Client: How does a binder grip a helical surface where acidic side chains, polar groups and a few greasy ones lie close together? My target is a pectinesterase inhibitor domain-containing protein from Lythraceae.

Target: MASPIKSYVPYSIFLIALLLRPSSLTTAADFSSSVCSGTLDPSRCFQVIKTIPGGGQAPSLESLCGTAISFSLSKGNQFHSYVQSLAASASNPKLKQVYSSCAENYDDFIGNLQSAQVMLKRKDYNGVSTMASSSMTEVDTCSDSFKEGSVADPSQLIDKNKYYYTLSLIILRISNKLGGAA

Starting minibinder: NNADPNSPDGIIRQAMLPILQPQLMAVFIQLKAVRLQKMANKDDKKAMKKLKKQFKSLKKQKKVIQKQMRALA

Folding the sequences together gives this model.
């Protein structure tokens, strides 16, 4: 008594099962090169994107955007508190004023990225780009405050600012790609 | 962890956000314009005082709209 069951699974059922397989979209893609390769400092962009959860890998570019914003908010809140502590402990009045101004810049950095989260949920990618660009400007304004105040930077805040500038640049690059049909 | 977006309250909150987003974008456009005006008038003390006051007012307006959007999200 021969069993034809093995041969009853024709390639058409196999093709249907293949087409109906759960999407492997949960597997991460690596967006690091597409985000970082066109920047003015790709090496720093690659270093910074590796610190974001997933290291530049995500199931989609939109997922990476959300993770980048959330991570930048977490880091930004920590750094804002750090800058506030610098302002509180500085005895030099000019330096204290620069640190206080930088604390305001990082408050705006955080507020802009919180708005970016809301805009991303609504798929307003141009809005996300505007918020990210504005956050880059806030970080640069902090760095420029040392020059305008004629004050040395003993905490190396200008160097530390490059990390937060690059986090915002990464969000800007991602949101530009999401909003452009390139 | 907030209200269910598909509940009646969630639907109303989603309808309010499209009103606030254009208002926020308009404020950012005005902030950019004032920043450019400050650069163009850096040597005019009277113009700079007026522009700095306008910039501060726009920053306050920005923060109010951003707070409203967070409360609705």
């Amino acid at each position: 008594m021969a069993s034809p069951i093995k041969s009853y699974v024709p390639y058409s059922i196999f093709l249907i099962a293949l087409l109906l397989r759960p999407s492997s979209l949960t597997t991460a893609a690596d967006f690091s090169s597409s985000v970082c390769s066109g920047t003015l400092d790709p090496s720093r962009c690659f270093q910074v994107i590796k610190t974001i959860p997933g290291g530049g890998q995500a199931p989609s570019l939109e997922s990476l955007c959300g993770t980048a914003i959330s991570f930048s908010l977490s880091k930004g809140n920590q750094f804002h508190s750090y800058v506030q502590s610098l302002a509180a402990s500085a005895s030099n009045p000019k330096l204290k004023q620069v640190y206080s101004s930088c604390a305001e810049n990082y408050d705006d950095f955080i507020g802009n990225l919180q708005s970016a989260q809301v805009m991303l949920k609504r798929k307003d990618y141009n809005g996300v780009s505007t918020m990210a660009s504005s956050s880059m400007t806030e970080v640069d304004t902090c760095s420029d405050s040392f020059k305008e105040g004629s004050v040395a930077d003993p905490s190396q805040l200008i160097d530390k600012n490059k990390y937060y500038y690059t986090l915002s640049l990464i969000i800007l690059r991602i949101s530009n790609k999401l909003g452009g049909a390139a | 962890n907030n209200a269910d977006p598909n509940s009646p309250d969630g639907i109303i909150r989603q309808a309010m956000l499209p009103i606030l987003q254009p208002q926020l974008m308009a404020v950012f456009i005005q902030l950019k314009a004032v920043r450019l005006q400050k650069m163009a008038n850096k040597d005019d003390k009277k113009a700079m005082k007026k522009l700095k006051k306008q910039f501060k007012s726009l920053k306050k307006q920005k923060k109010v709209i951003q707070k409203q959007m967070r409360a609705l999200a």

Consultant: It must cover the greasy parts while finding partners for any polar groups it buries. All structures and binding outcomes here are computed, not measured. Residues numbered above 100 are the target's, and the rest are the binder's.

Client: Does the Gln21→Trp variant retain less predicted affinity than the starting design?

Consultant: Yes, less. In helix 1, Gln21 hydrogen-bonds to Arg122 and Asp124. Tryptophan leaves no reliable pose, perhaps because its ring is too bulky to fill that polar role.

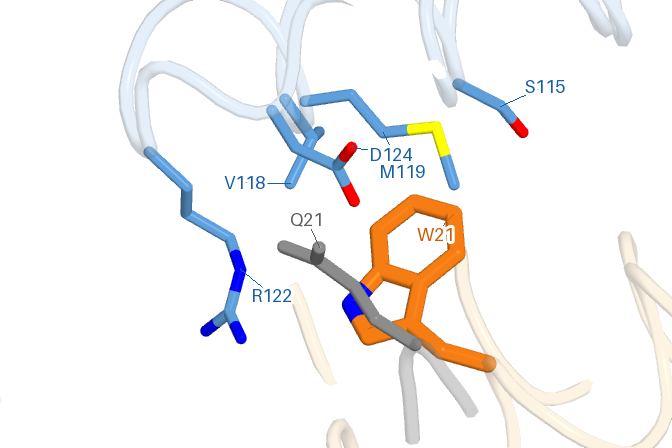
Gln21→Trp near Arg122 and Asp124, with the old side chain gray, the new orange and target residues blue. Dashes in these pictures mark polar contacts in a single prediction; a bond that most other predictions lack is treated as absent in the text.

Client: True or false: Lys62→Met with Arg70→Glu changes predicted binding very little.

Consultant: False; it deteriorates. On helix 2, Lys62 pairs with Asp108 and Arg70 hydrogen-bonds to Gln114. The variant's placement is uncertain. Losing positive charge near an acidic surface may hurt, but neither replacement is tested alone.

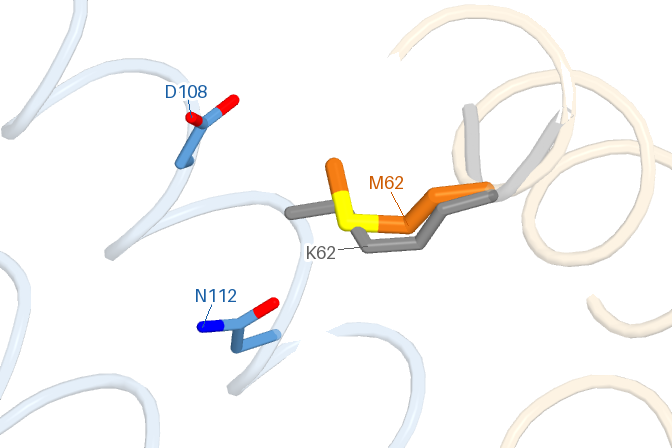
Lys62→Met near Asp108 and Asn112.

Client: Is the variant with Met25→Lys and Lys32→Glu a stronger or weaker binder?

Consultant: Stronger, by prediction. Met25 rests against Thr130, whereas lysine forms a salt bridge with Asp124 and touches Gly127. Position 32, also in helix 1, has no lasting contact either way. The new charge pair may help, though credit cannot be divided. Both replacements enter the working design.

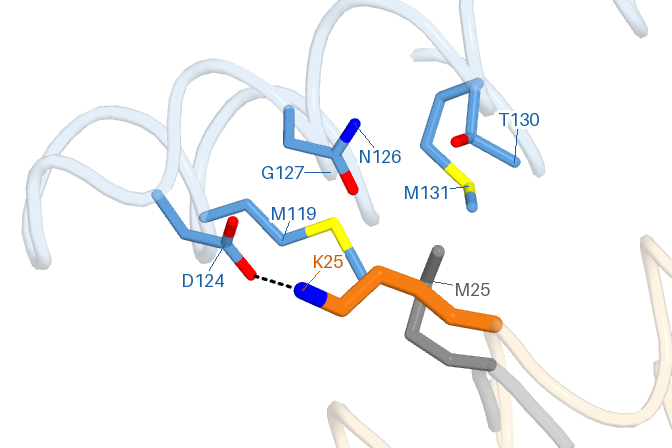
Met25→Lys near Asp124, Gly127 and Thr130.

Client: Does Phe55→Tyr retain less affinity than that working design?

Consultant: No, about the same is expected. Phe55, in helix 2, has no persistent contact at this stage, and tyrosine only grazes Thr137. We keep phenylalanine.

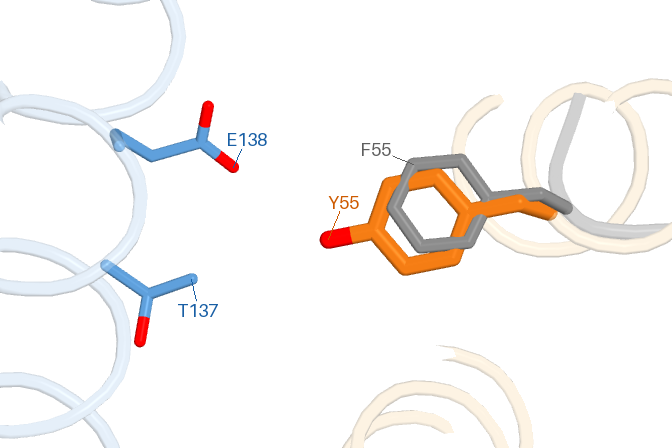
Phe55→Tyr near Thr137 and Glu138.

Client: True or false: Leu17→Val with Phe28→Val has little effect.

Consultant: True, as modelled. In helix 1, Val17 still meets Arg122. Val28 keeps the ring's contacts with Thr130 and Met131 but loses Asn112 and Ser134. Glu32 gains a hydrogen bond to Thr137 while Lys62 loses its bridge to Asp108, so the changes may cancel. Neither replacement stays.

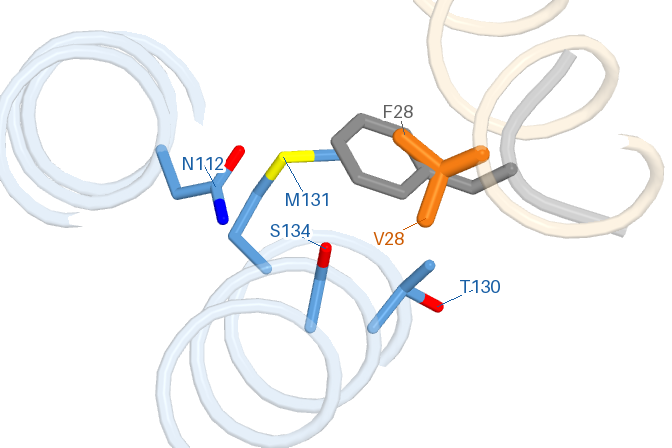
Phe28→Val near Asn112, Thr130, Met131 and Ser134.

Client: Is Pro18→Lys stronger or weaker?

Consultant: Much weaker, in the prediction. Pro18, in helix 1, lies against Arg122, and with lysine no dependable pose emerges. Repulsion between the positive side chains is a plausible cause.

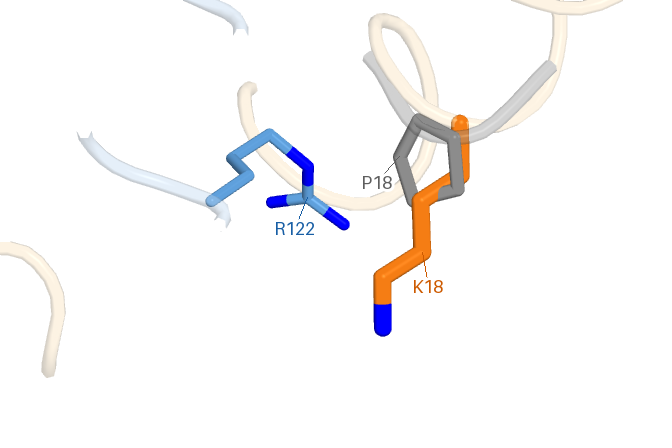
Pro18→Lys near Arg122, with the variant laid onto the earlier pose.

Client: Does Leu17→Phe with Lys62→Leu retain less affinity?

Consultant: Yes, far less is predicted. Leu17 leans on Arg122, while Lys62 bonds to Asp108 and Asn112. The variant cannot be placed with confidence. Leucine can make neither polar bond, but the larger ring at 17 may also contribute.

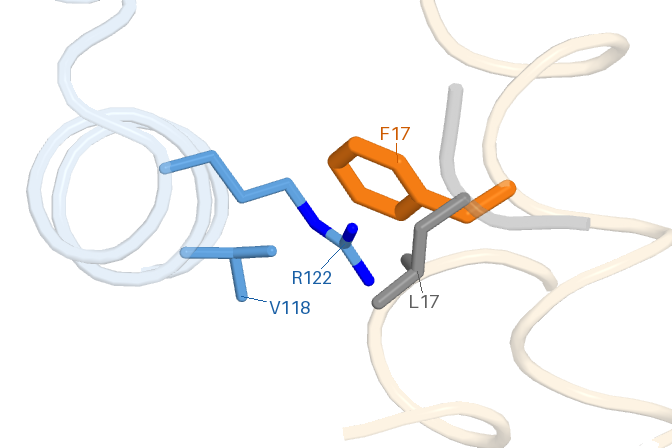
Leu17→Phe near Val118 and Arg122.

Client: True or false: Gln66→His barely alters binding.

Consultant: False; computed binding falls sharply. From helix 2, Gln66 hydrogen-bonds to Asn112 and the Gly111 backbone. Histidine leaves the pose in doubt, possibly because its rigid ring cannot reach like the flexible amide.

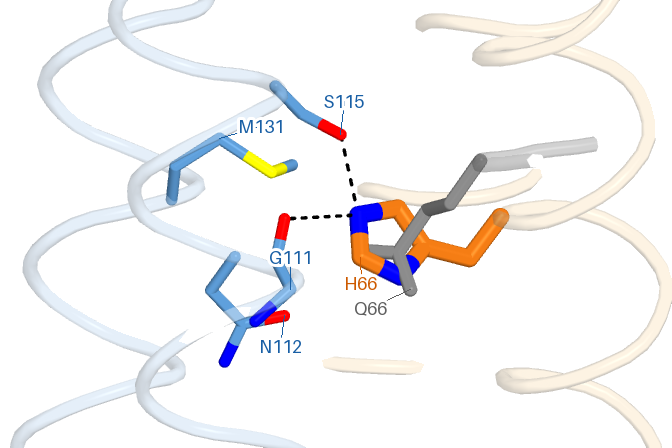
Gln66→His near Gly111 and Asn112.

Client: Is Met69→Tyr stronger or weaker?

Consultant: It is predicted to be stronger. Met69, in helix 2, touches Val118. Tyrosine covers Met119 too and hydrogen-bonds to Asp124, so a polar-tipped ring seems to suit this greasy patch with an acidic edge. The binder shifts, Pro18 loses Arg122, Gln21 gives up its hydrogen bond there, and Glu32 bonds to Thr137. Tyr69 joins the working design.

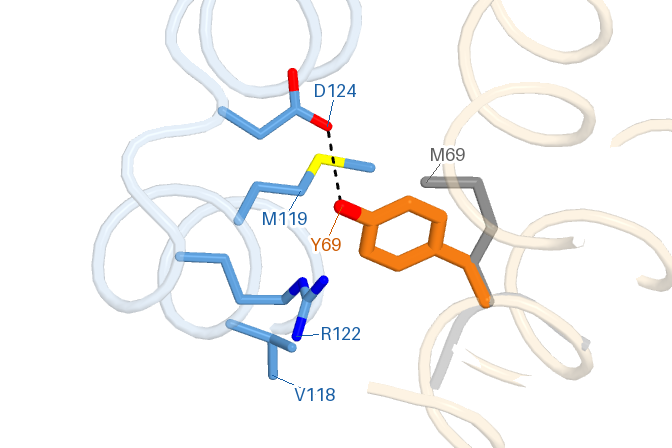
Met69→Tyr near Val118, Met119 and Asp124, with the old binder laid onto the new pose.

Client: Does Phe55→Leu retain less affinity?

Consultant: Yes, the expected loss is large. Phe55 now sits against Thr141, a contact leucine fails to hold, and the binder moves. Given the earlier tyrosine result, an aromatic ring's reach may be what matters.

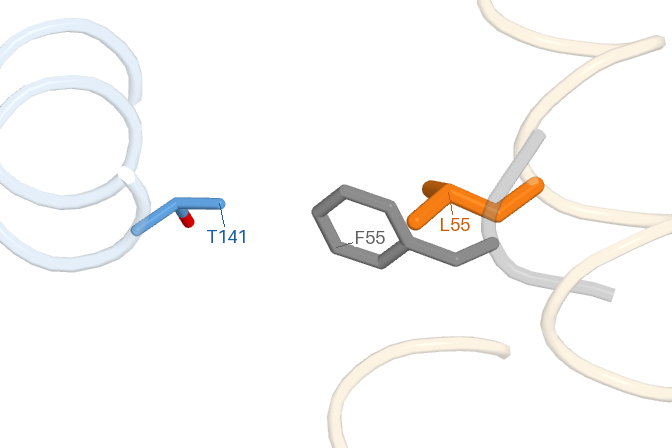
Phe55→Leu near Thr141.

Client: True or false: Arg35→His makes little difference.

Consultant: False; predicted binding deteriorates greatly. Arg35, in helix 1, forms salt bridges with Asp140 and Asp144. Histidine, shorter and mostly neutral, touches Thr137 instead. Losing those charge pairs probably explains the drop.

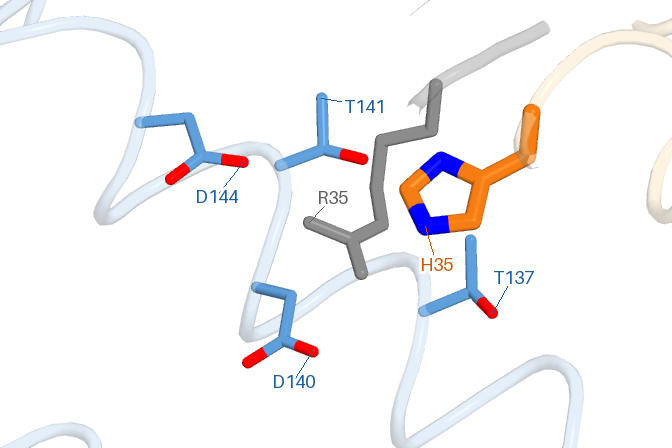
Arg35→His near Thr137, Asp140 and Asp144.

Client: Is Met39→Leu stronger or weaker?

Consultant: Neither; it is modelled as about on par. Both side chains reach from helix 1 to Asp144 and Lys147, suggesting either nonpolar shape serves. Methionine stays.

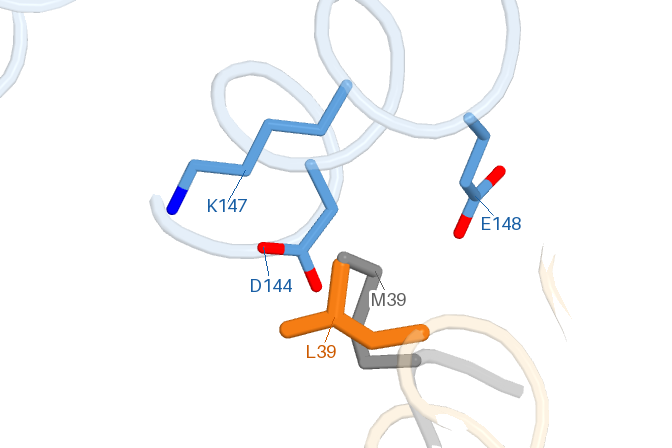
Met39→Leu near Asp144 and Lys147.

Client: Does Glu32→Gln retain less affinity?

Consultant: Yes, much less, by prediction. Glutamine keeps the hydrogen bond to Thr137, yet Met39 loses Asp144 and Lys147, and Phe55 loses Thr141. The local contacts don't explain why removing the charge costs so much.

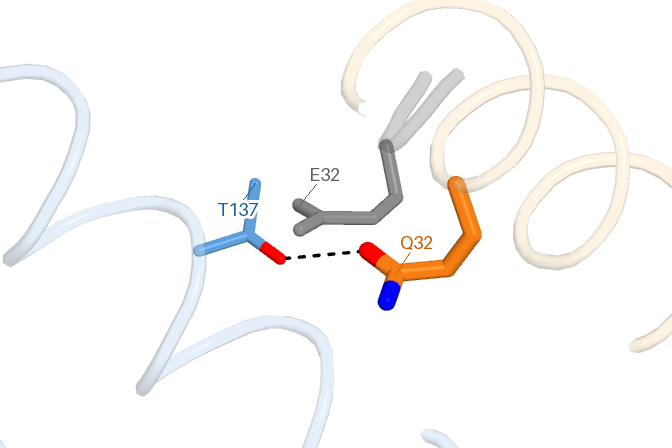
Glu32→Gln near Thr137.

Client: True or false: Phe28→Ala changes binding very little.

Consultant: False; computed binding improves. The ring lies against Ser133 and Ser134, whereas alanine just brushes Thr130 and Ser134. Less bulk may fit this polar stretch more comfortably, though the contacts alone don't show why, and the earlier valine pairing brought no gain. Ala28 enters the working design.

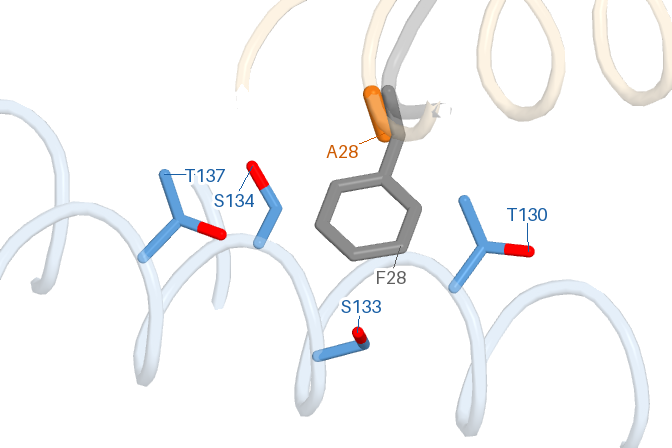
Phe28→Ala near Thr130, Ser133 and Ser134.

Client: Is Arg35→Lys stronger or weaker?

Consultant: Far weaker, as modelled. Lysine keeps the bridge to Asp140 but loses Asp144, and the pose shifts. Taken with histidine, this suggests the site needs arginine's broad charged tip to span both aspartates.

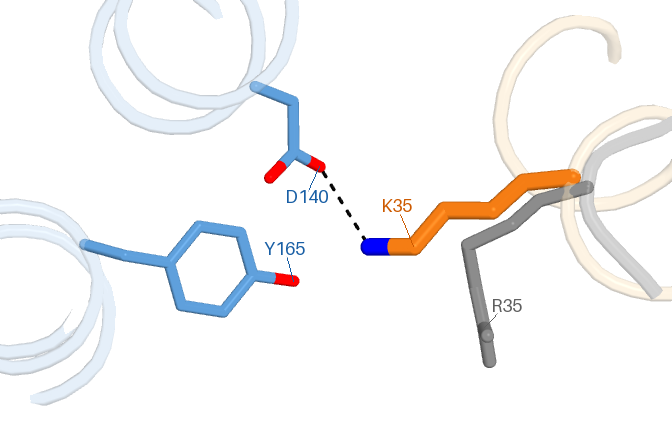
Arg35→Lys near Asp140 and Tyr165, with the old binder laid onto the new pose.

Client: Does Gln14→Val with Leu24→Val retain less affinity?

Consultant: Yes, a large loss is predicted. In helix 1, Gln14's faint touch on Arg122 disappears, while Val24 keeps Met131 and adds Met119. Nearby, Leu17 loses Arg122 and Lys25 loses Thr130. Valine's branching can unsettle helices, but neither replacement can be singled out.

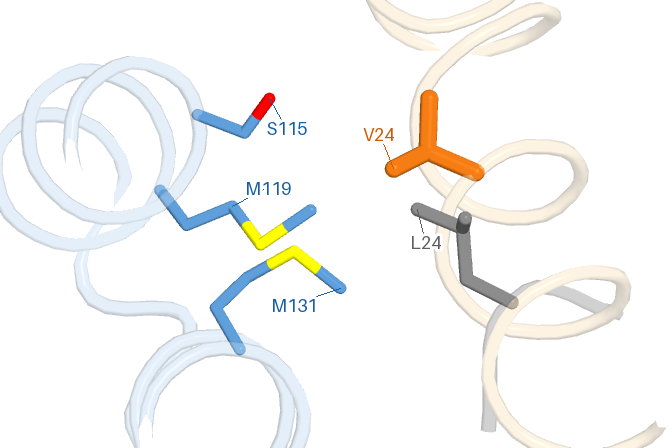
Leu24→Val near Met119 and Met131.

Client: Which design is best overall?

Consultant: The one combining Met25→Lys, Phe28→Ala, Lys32→Glu and Met69→Tyr. It is predicted to bind far better than the start, with a confidently modelled interface.

Final design: NNADPNSPDGIIRQAMLPILQPQLKAVAIQLEAVRLQKMANKDDKKAMKKLKKQFKSLKKQKKVIQKQYRALA

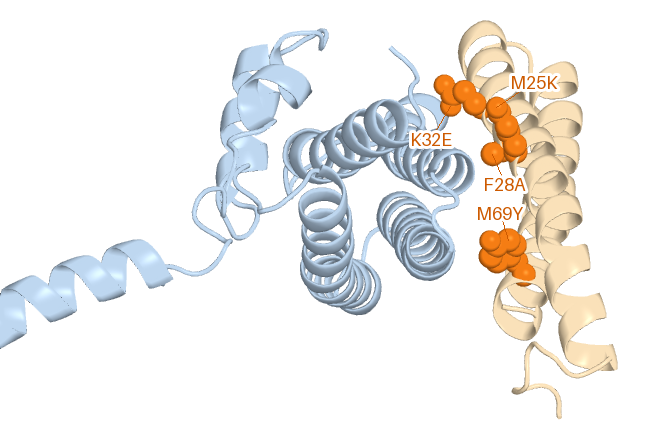
The final complex, target pale blue and binder pale orange, with side chains that differ from the start as orange spheres.

Client: What does this target want from a binder?

Consultant: The predictions favor positive side chains facing its acids: Arg35 at Asp140 and Asp144, and lysines at 59 and 63 around Asp108. Lys62 and Gln66 supply hydrogen bonds to Asn112, and Glu32 to Thr137, where a neutral amide fares poorly.

For packing, they favor Tyr69 over Val118 and Met119, an aromatic ring at 55 by Thr141, Leu24 against Met131, and methionine or leucine at 39. Alanine suits 28. Lys25 ends up against Thr130, and neither it nor Tyr69 keeps its earlier bond to Asp124.

They disfavor lysine at 18, tryptophan at 21, histidine at 66, leucine at 55, and histidine or lysine at 35. Nonpolar residues at 62 also look risky, though that evidence comes only from paired replacements.